Nanobody substitutions against ribosome-binding factor A

The target is ribosome-binding factor A from Gammaproteobacteria: MSTNSRLKRINEQLRQELSMLIRKEITDPRAMLVSITLVETVRDFSQAKVYVTYLGPDEERQEIIDLLHEYGPEFRRQLGKILRLRTIPRFHFVYDDLLEKSNAITSLITEAIRSDEQKAKEHPSEETSHSEFEDESKN

The starting nanobody, numbered sequentially along its chain, is: QVQLVESGGGLVQAGGSLRLSCAASGFTLSIGDTAWYRQAPGKEREWVAAIRSRGGTTKYADSVKGRFTISRDNAKNTVYLQMNSLKPEDTAVYYCYVKDDGDYWGQGTQVTVSA

Structure prediction before any mutation:
């Protein structure tokens, strides 16, 4: 098994186990609104970056990140019981803003389509839309 | 322009049921995730239930699990909250929330559960 394949499997295992621990260990009900999108573990397993999203108001985002960091030591303790790893990484939780960037691009495309529809009323023979472009890029 | 309109609130006896609706206009709910929040007098707003825009995965706060059901009708651009076995502690203003390119809130609908 190559080192990249092992690390990739461990990252996915960490993503799954951390997702369950967040729901189990954190008593704040807003923890149910957190999703882990990606885990990136360094090769020596000393640290892992954990990308998260939060289905809640943007004003709560930093509070949620701080809450996740507060539970970091407890997550590592629980994972030490579950995983057969010599070293459980220290977790660094960061917000994954990729969806917000994708929505901003979609909004620009929608505005361009509306502008093209106005011009198309003057030139009805030429009307092309690529509004689905962002949907395909998300797959 | 974007609007969220809640309806279906009211006064009900404990043990009763209500169905809340959140009708959206001005954008599609297919991009954004939707949730219900509630705020009782003198308390902070709290999350109640959520439904994902893709896949329809639902989640519930422990205080309502088994009693409340969130659902979505994409054709009507509407999200529902079926509230069964209502308790006096469910008394609050209920807000529809949509997360899309920003935060969108409805005006709220009052739910009052009498003992």
């Amino acid at each position: 098994m190559s080192t990249n394949s092992r690390l990739k499997r461990i990252n996915e295992q960490l993503r799954q186990e951390l997702s369950m621990l967040i729901r189990k260990e954190i008593t704040d009900p807003r923890a149910m609104l957190v999703s882990i999108t990606l885990v990136e573990t360094v090769r020596d397993f000393s640290q892992a970056k954990v990308y998260v999203t939060y289905l809640g108001p943007d004003e709560e985002r930093q509070e949620i990140i701080d809450l996740l960091h507060e539970y970091g030591p407890e997550f590592r303790r629980q994972l030490g019981k579950i995983l057969r790893l010599r070293t459980i990484p220290r977790f660094h939780f960061v917000y994954d803003d990729l969806l917000e960037k994708s929505n901003a691009i979609t909004s620009l495309i929608t505005e361009a389509i509306r502008s093209d529809e106005q011009k198309a009323k003057e030139h009805p023979s030429e009307e092309t839309s690529h509004s689905e472009f962002e949907d395909e890029s998300k797959n | 322009q974007v609007q969220l309109v809640e309806s279906g609130g009211g006064l009900v006896q404990a043990g009763g049921s209500l169905r809340l609706s959140c009708a959206a206009s001005g954008f599609t709910l297919s991009i954004g995730d939707t949730a219900w929040y509630r705020q009782a007098p003198g308390k902070e707003r709290e999350w109640v239930a959520a439904i994902r825009s893709r896949g329809g995965t639902t989640k519930y706060a422990d205080s309502v699990k088994g009693r409340f059901t969130i659902s979505r009708d994409n054709a009507k651009n509407t999200v529902y909250l079926q509230m069964n076995s209502l308790k006096p502690e469910d008394t609050a203003v209920y807000y529809c929330y949509v997360k899309d390119d920003g935060d969108y809130w409805g005006q709220g609908t009052q739910v009052t559960v009498s003992a």

Every structure and outcome here is a computed prediction, with no measured affinity behind it.

Would changing the nanobody's A to K at position 50, K to R at 99 and D to E at 103 disrupt binding?

Prediction: Yes, severely. The candidate has no reliable modelled pose. In the starting nanobody, K99 and D103 of CDR3 hydrogen bond to the backbone of target G56 and D58 respectively, and K99 forms a salt bridge with D58. Both substitutions keep the charge but lengthen the side chain, which may misplace these bonds. Lysine may also crowd CDR2 position 50, beside target L33 and L55. The starting nanobody remains the working design.

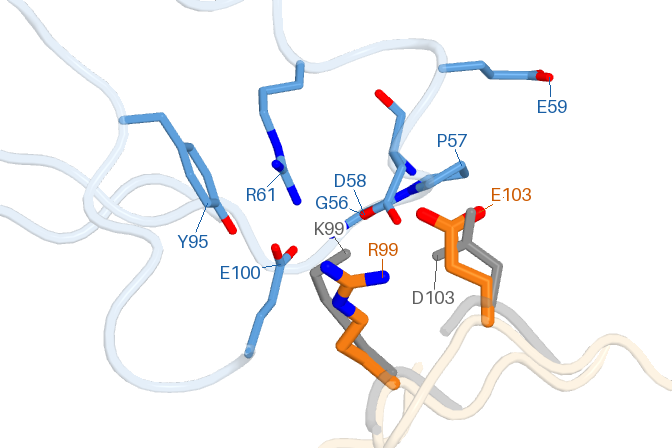
K to R at 99 and D to E at 103, overlaid on the starting pose near target G56, D58 and R61, with old side chains gray, new ones orange and target residues blue. Throughout, dashed lines are the polar contacts of just the one model drawn; the discussion ignores those that don't recur across predictions.

Does changing D to I at position 33, K to F at 59 and D to T at 100 improve binding?

Prediction: No, it makes binding much worse. Nanobody D33, in CDR1, rests against target L55, while K59 in CDR2 hydrogen bonds to the backbone of target M32. Phenylalanine's side chain cannot make that bond, a possible cause. Nanobody D100 bonds to target N103 through its backbone, which threonine could also do. No convincing pose emerges, and the working design stands.

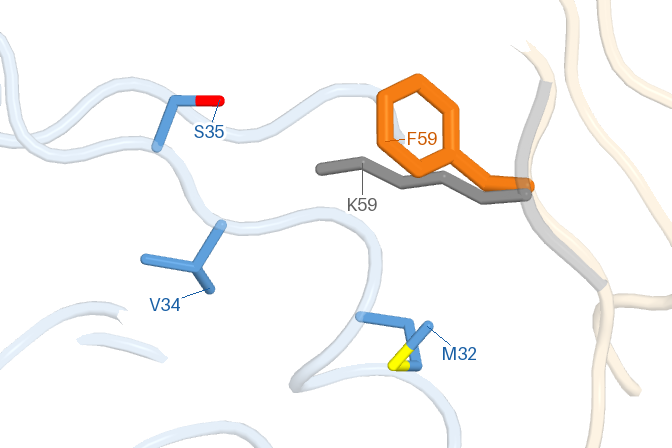
K to F at 59, overlaid on the starting pose near target M32, V34 and S35.

Does changing I to V at position 31, A to V at 50 and Y to L at 97 do anything to binding?

Prediction: Yes, it weakens it. Nanobody I31 and A50 only brush the target, but Y97 in CDR3 lies along the target's L55, G56 and P57 loop and hydrogen bonds to the G56 backbone. Leucine lacks both ring and hydroxyl, making it the likeliest culprit, though the new pose is too uncertain to tell. Nothing is kept.

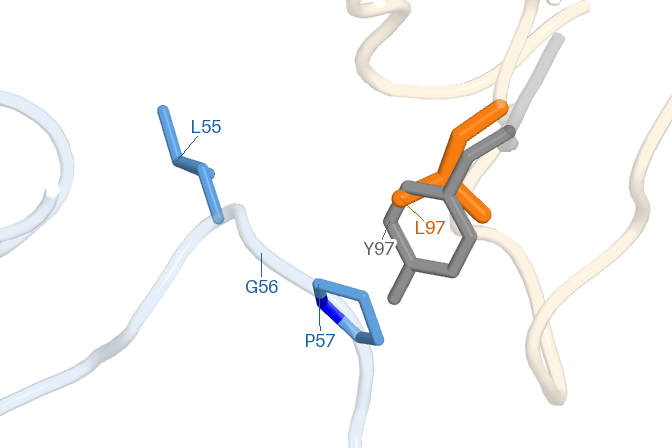
Y to L at 97, beside target L55, G56 and P57.

Would one anticipate weaker binding with D to N at position 33, K to N at 99 and D to A at 100?

Prediction: Yes, far weaker. Asparagine roughly preserves the shape of nanobody D33 against target L55. At 99 it is shorter than lysine and uncharged, so the salt bridge to target D58 cannot form. That may contribute, but there is no dependable pose to check, and the candidate is dropped.

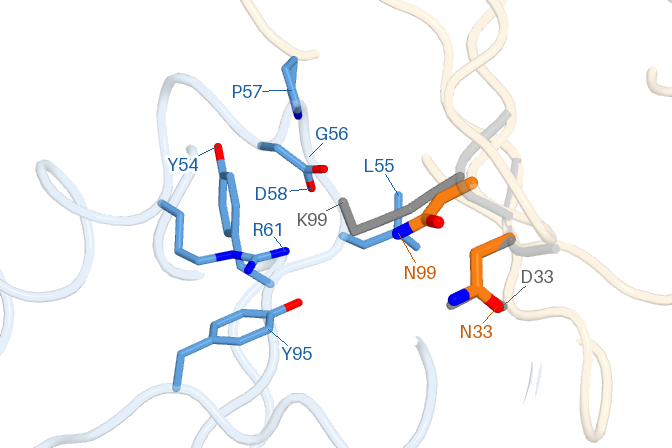
K to N at 99 and D to N at 33, overlaid on the starting pose near target L55, G56 and D58.

Would D to S at position 33, A to P at 50 and D to W at 101 disrupt binding?

Prediction: Yes, badly. Serine offers target L55 less surface, proline can distort the strand leading into CDR2, and tryptophan adds bulk where nanobody D101 just grazes target N103 and S107. Any of these might explain why no credible pose is found. The working design is unchanged.

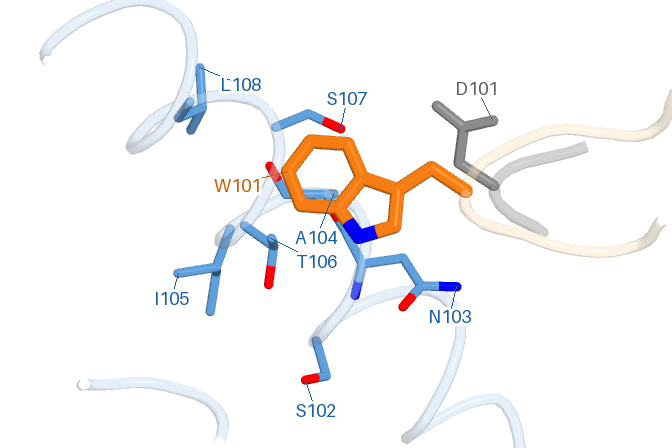
D to W at 101, overlaid on the starting pose near target N103, A104 and S107.

Does changing D to F at position 33, D to N at 101 and D to I at 103 improve binding?

Prediction: No, binding is much worse, with no trustworthy pose. Isoleucine removes the like-charge pairing of nanobody D103 with target D58, but its side chain cannot hydrogen bond to that residue's backbone. Phenylalanine at 33 may also be too large beside target L55. These substitutions are discarded.

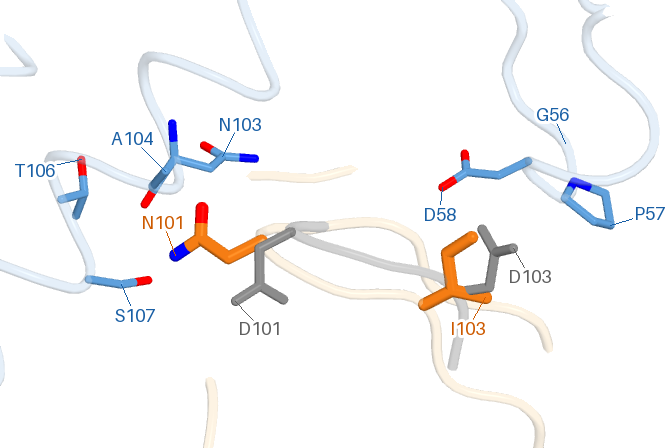
D to I at 103 and D to N at 101, overlaid on the starting pose near target P57, D58, N103 and S107.

Does changing T to M at position 34, R to F at 52 and D to G at 101 do anything to binding?

Prediction: Yes, it strengthens it. In CDR2, R52 gives up its hydrogen bond to target S35, and the new phenylalanine settles against target L33 and L55. Nanobody M34 now skims L55, while G101 makes no lasting contact. Nanobody A35 also meets L55, and framework Y37 bonds to its backbone.

The nanobody loses R45's salt bridge to target E60, along with the packing of Y97 on target P57 and K99 on target L55. Better burial of the target's leucines plausibly outweighs this, though no single substitution can take the credit. This becomes the working design.

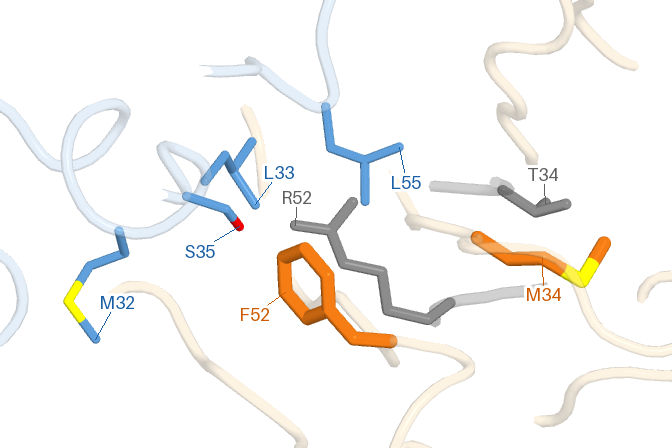
R to F at 52 and T to M at 34, beside target L33, S35 and L55.

Would one anticipate weaker binding with Y to L at position 97, K to Y at 99 and D to R at 103?

Prediction: Yes, much weaker. These three CDR3 residues hydrogen bond to the backbone of target G56 and D58. Arginine at 103 might seem to suit the acidic D58, but the candidate also gives up the ring at 97 and the salt bridge at 99, and its pose is unresolved. It is set aside.

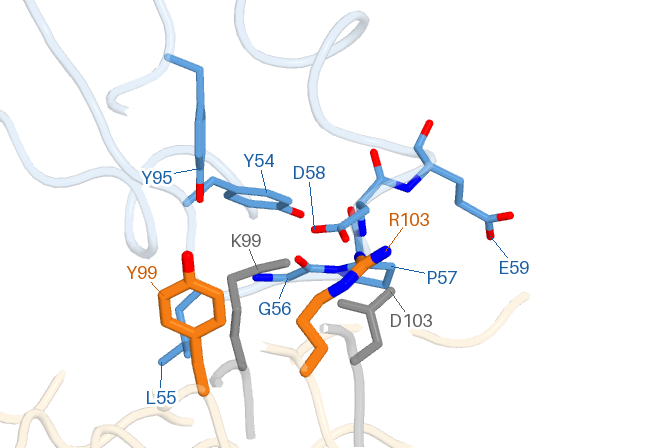
K to Y at 99 and D to R at 103, overlaid on the working design's pose near target G56, P57 and D58.

Would G to N at position 32 and D to I at 100 disrupt binding?

Prediction: No, they enhance it. Neither position has a steady contact in the working design. Now N32 in CDR1 hydrogen bonds to target S107, and I100 in CDR3 rests on target A104. Pairing an amide with a hydroxyl and a hydrocarbon with a methyl group probably extends the grip along this target helix. Both enter the working design.

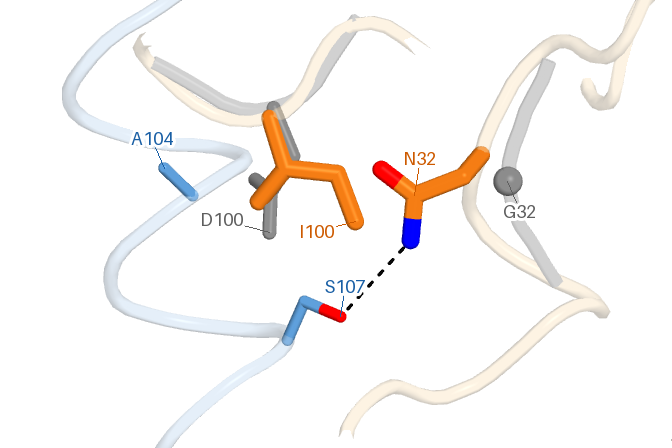
D to I at 100 and G to N at 32 beside target A104 and S107, with the previous nanobody overlaid on the new pose.

Does changing L to V at position 29 and S to A at 53 improve binding?

Prediction: No, it is roughly neutral. Neither position, in CDR1 and CDR2 respectively, holds the target before or after. Nanobody I31 gains contact with target T110 while F52 loses target L33, which may amount to an even trade. The working design stays as it is.

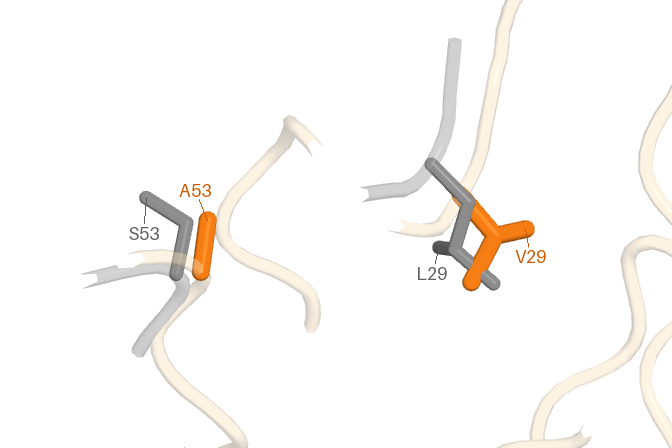
S to A at 53 and L to V at 29, with no target residue near enough to draw.

Does changing F to I at position 52, Y to S at 97 and G to K at 102 do anything to binding?

Prediction: Yes, it weakens it greatly. Two nanobody rings that cover target L55 are replaced by smaller side chains, probably leaving that leucine exposed. Lysine adds bulk where nanobody G102 sits at the edge of target D58 and E100. The model cannot place this candidate with confidence, and it is not kept.

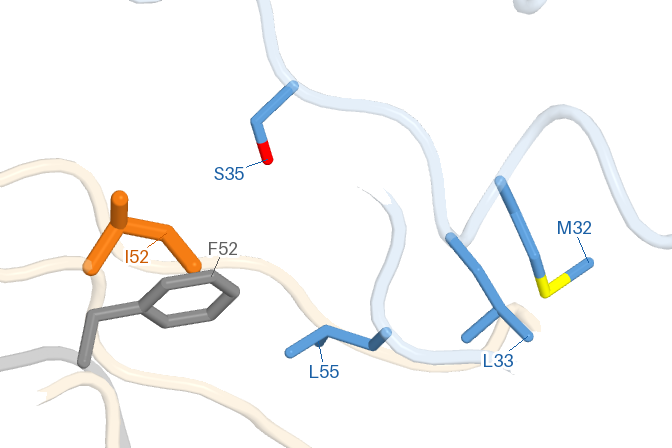
F to I at 52, near target L33, S35 and L55.

Would one anticipate weaker binding with G to W at position 26, N to E at 32 and A to T at 50?

Prediction: Yes, far weaker, and no firm pose appears. Glutamate is longer than asparagine and charged, so it may not reproduce the bond to target S107. The other substitutions enlarge small nanobody residues, G26 near target L108 and E111 and A50 near target L33 and L55, and could crowd them. The working design holds.

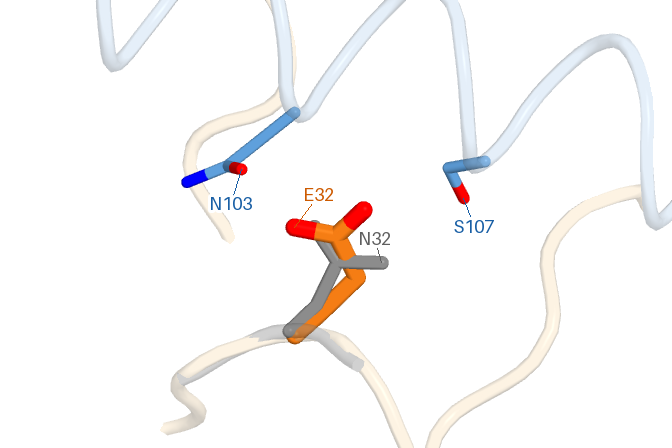
N to E at 32, overlaid on the working design's pose near target N103 and S107.

Would G to R at position 26, D to E at 33 and G to P at 102 disrupt binding?

Prediction: Yes, heavily. Nanobody R26 lies against target R114, another positive residue, while E33 still meets target L55. Nanobody P102 has no steady contact, and its neighbor D103 loses its packing on target P57 and D58 and its hydrogen bond, ending up near the like-charged target E59. Proline may be bending CDR3 out of position. The candidate is dropped.

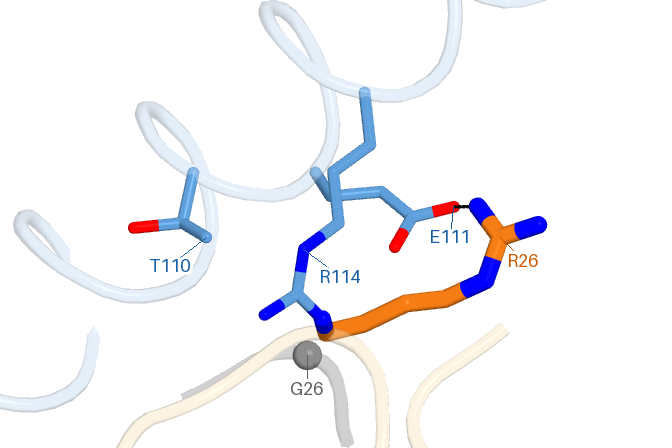
G to R at 26 beside target T110, E111 and R114, with the working design overlaid on the new pose.

Does changing N to A at position 32, M to N at 34 and S to A at 53 improve binding?

Prediction: No, it makes binding far worse. Alanine at 32 loses the hydrogen bond to target S107, while N34 only skims target L55, as methionine does. Nanobody F52 loses target L33, but both that loss and S to A at 53 also occur in the roughly neutral candidate. Suspicion therefore falls on positions 32 and 34. None of these is retained.

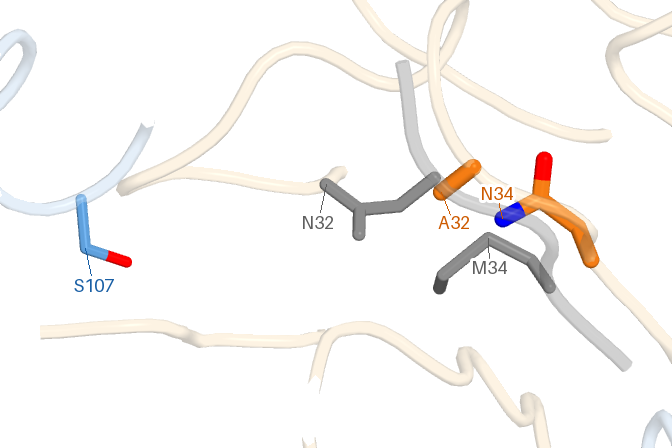
M to N at 34 and N to A at 32, with target S107.

Does changing L to V at position 29, R to E at 54 and T to I at 57 do anything to binding?

Prediction: Yes, it strengthens it. None of these nanobody positions makes steady contact before or after. Nanobody I31 gains target T110, but it also does so in the neutral candidate carrying V29, so the contacts leave the gain unexplained. The two CDR2 substitutions may act indirectly, through loop shape or charge. All three join the working design.

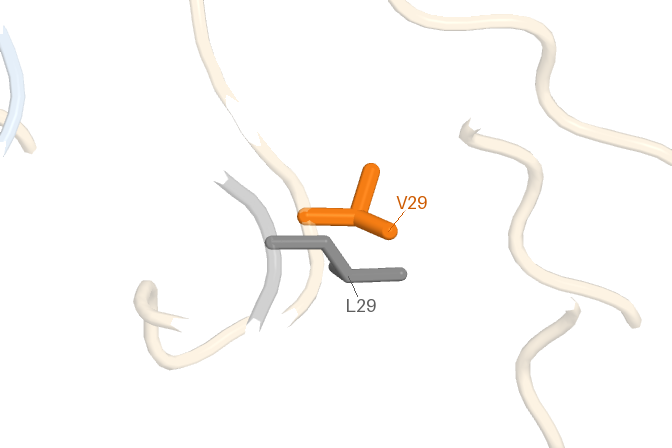
L to V at 29, with no target residue near enough to draw.

This design is the best overall, with a confidently modelled interface and far better predicted binding than the start. It carries V29, N32, M34, F52, E54, I57, I100 and G101: QVQLVESGGGLVQAGGSLRLSCAASGFTVSINDMAWYRQAPGKEREWVAAIFSEGGITKYADSVKGRFTISRDNAKNTVYLQMNSLKPEDTAVYYCYVKIGGDYWGQGTQVTVSA

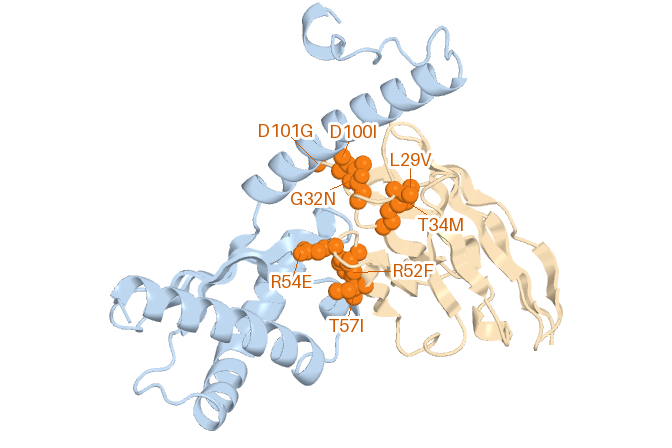
The final complex, with the target pale blue, the nanobody pale orange and side chains that differ from the start as orange spheres.

What do the predictions favor against this target? They favor covering its L55 to D58 loop with both packing and hydrogen bonds to the backbone. Nanobody D33, A35, F52 and Y97 surround target L55, and framework Y37 and W105 meet target P57. The target's backbone takes bonds from nanobody Y37, Y97, K99 and D103, and K99 also pairs with target D58. To one side, nanobody W47 and K59 hold the target's P29 to L33 stretch. Along the target's A104 to T110 helix, the predictions favor hydrophobic side chains at nanobody positions 31 and 100 and a short, neutral amide at 32.

They disfavor enlarging nanobody G26, A50 or G102, removing the ring at 52 or 97, and replacing D33, K99 or D103, even with the same charge. Because every candidate combines substitutions, these cautions are inferences from groups of changes and do not establish any one residue's effect.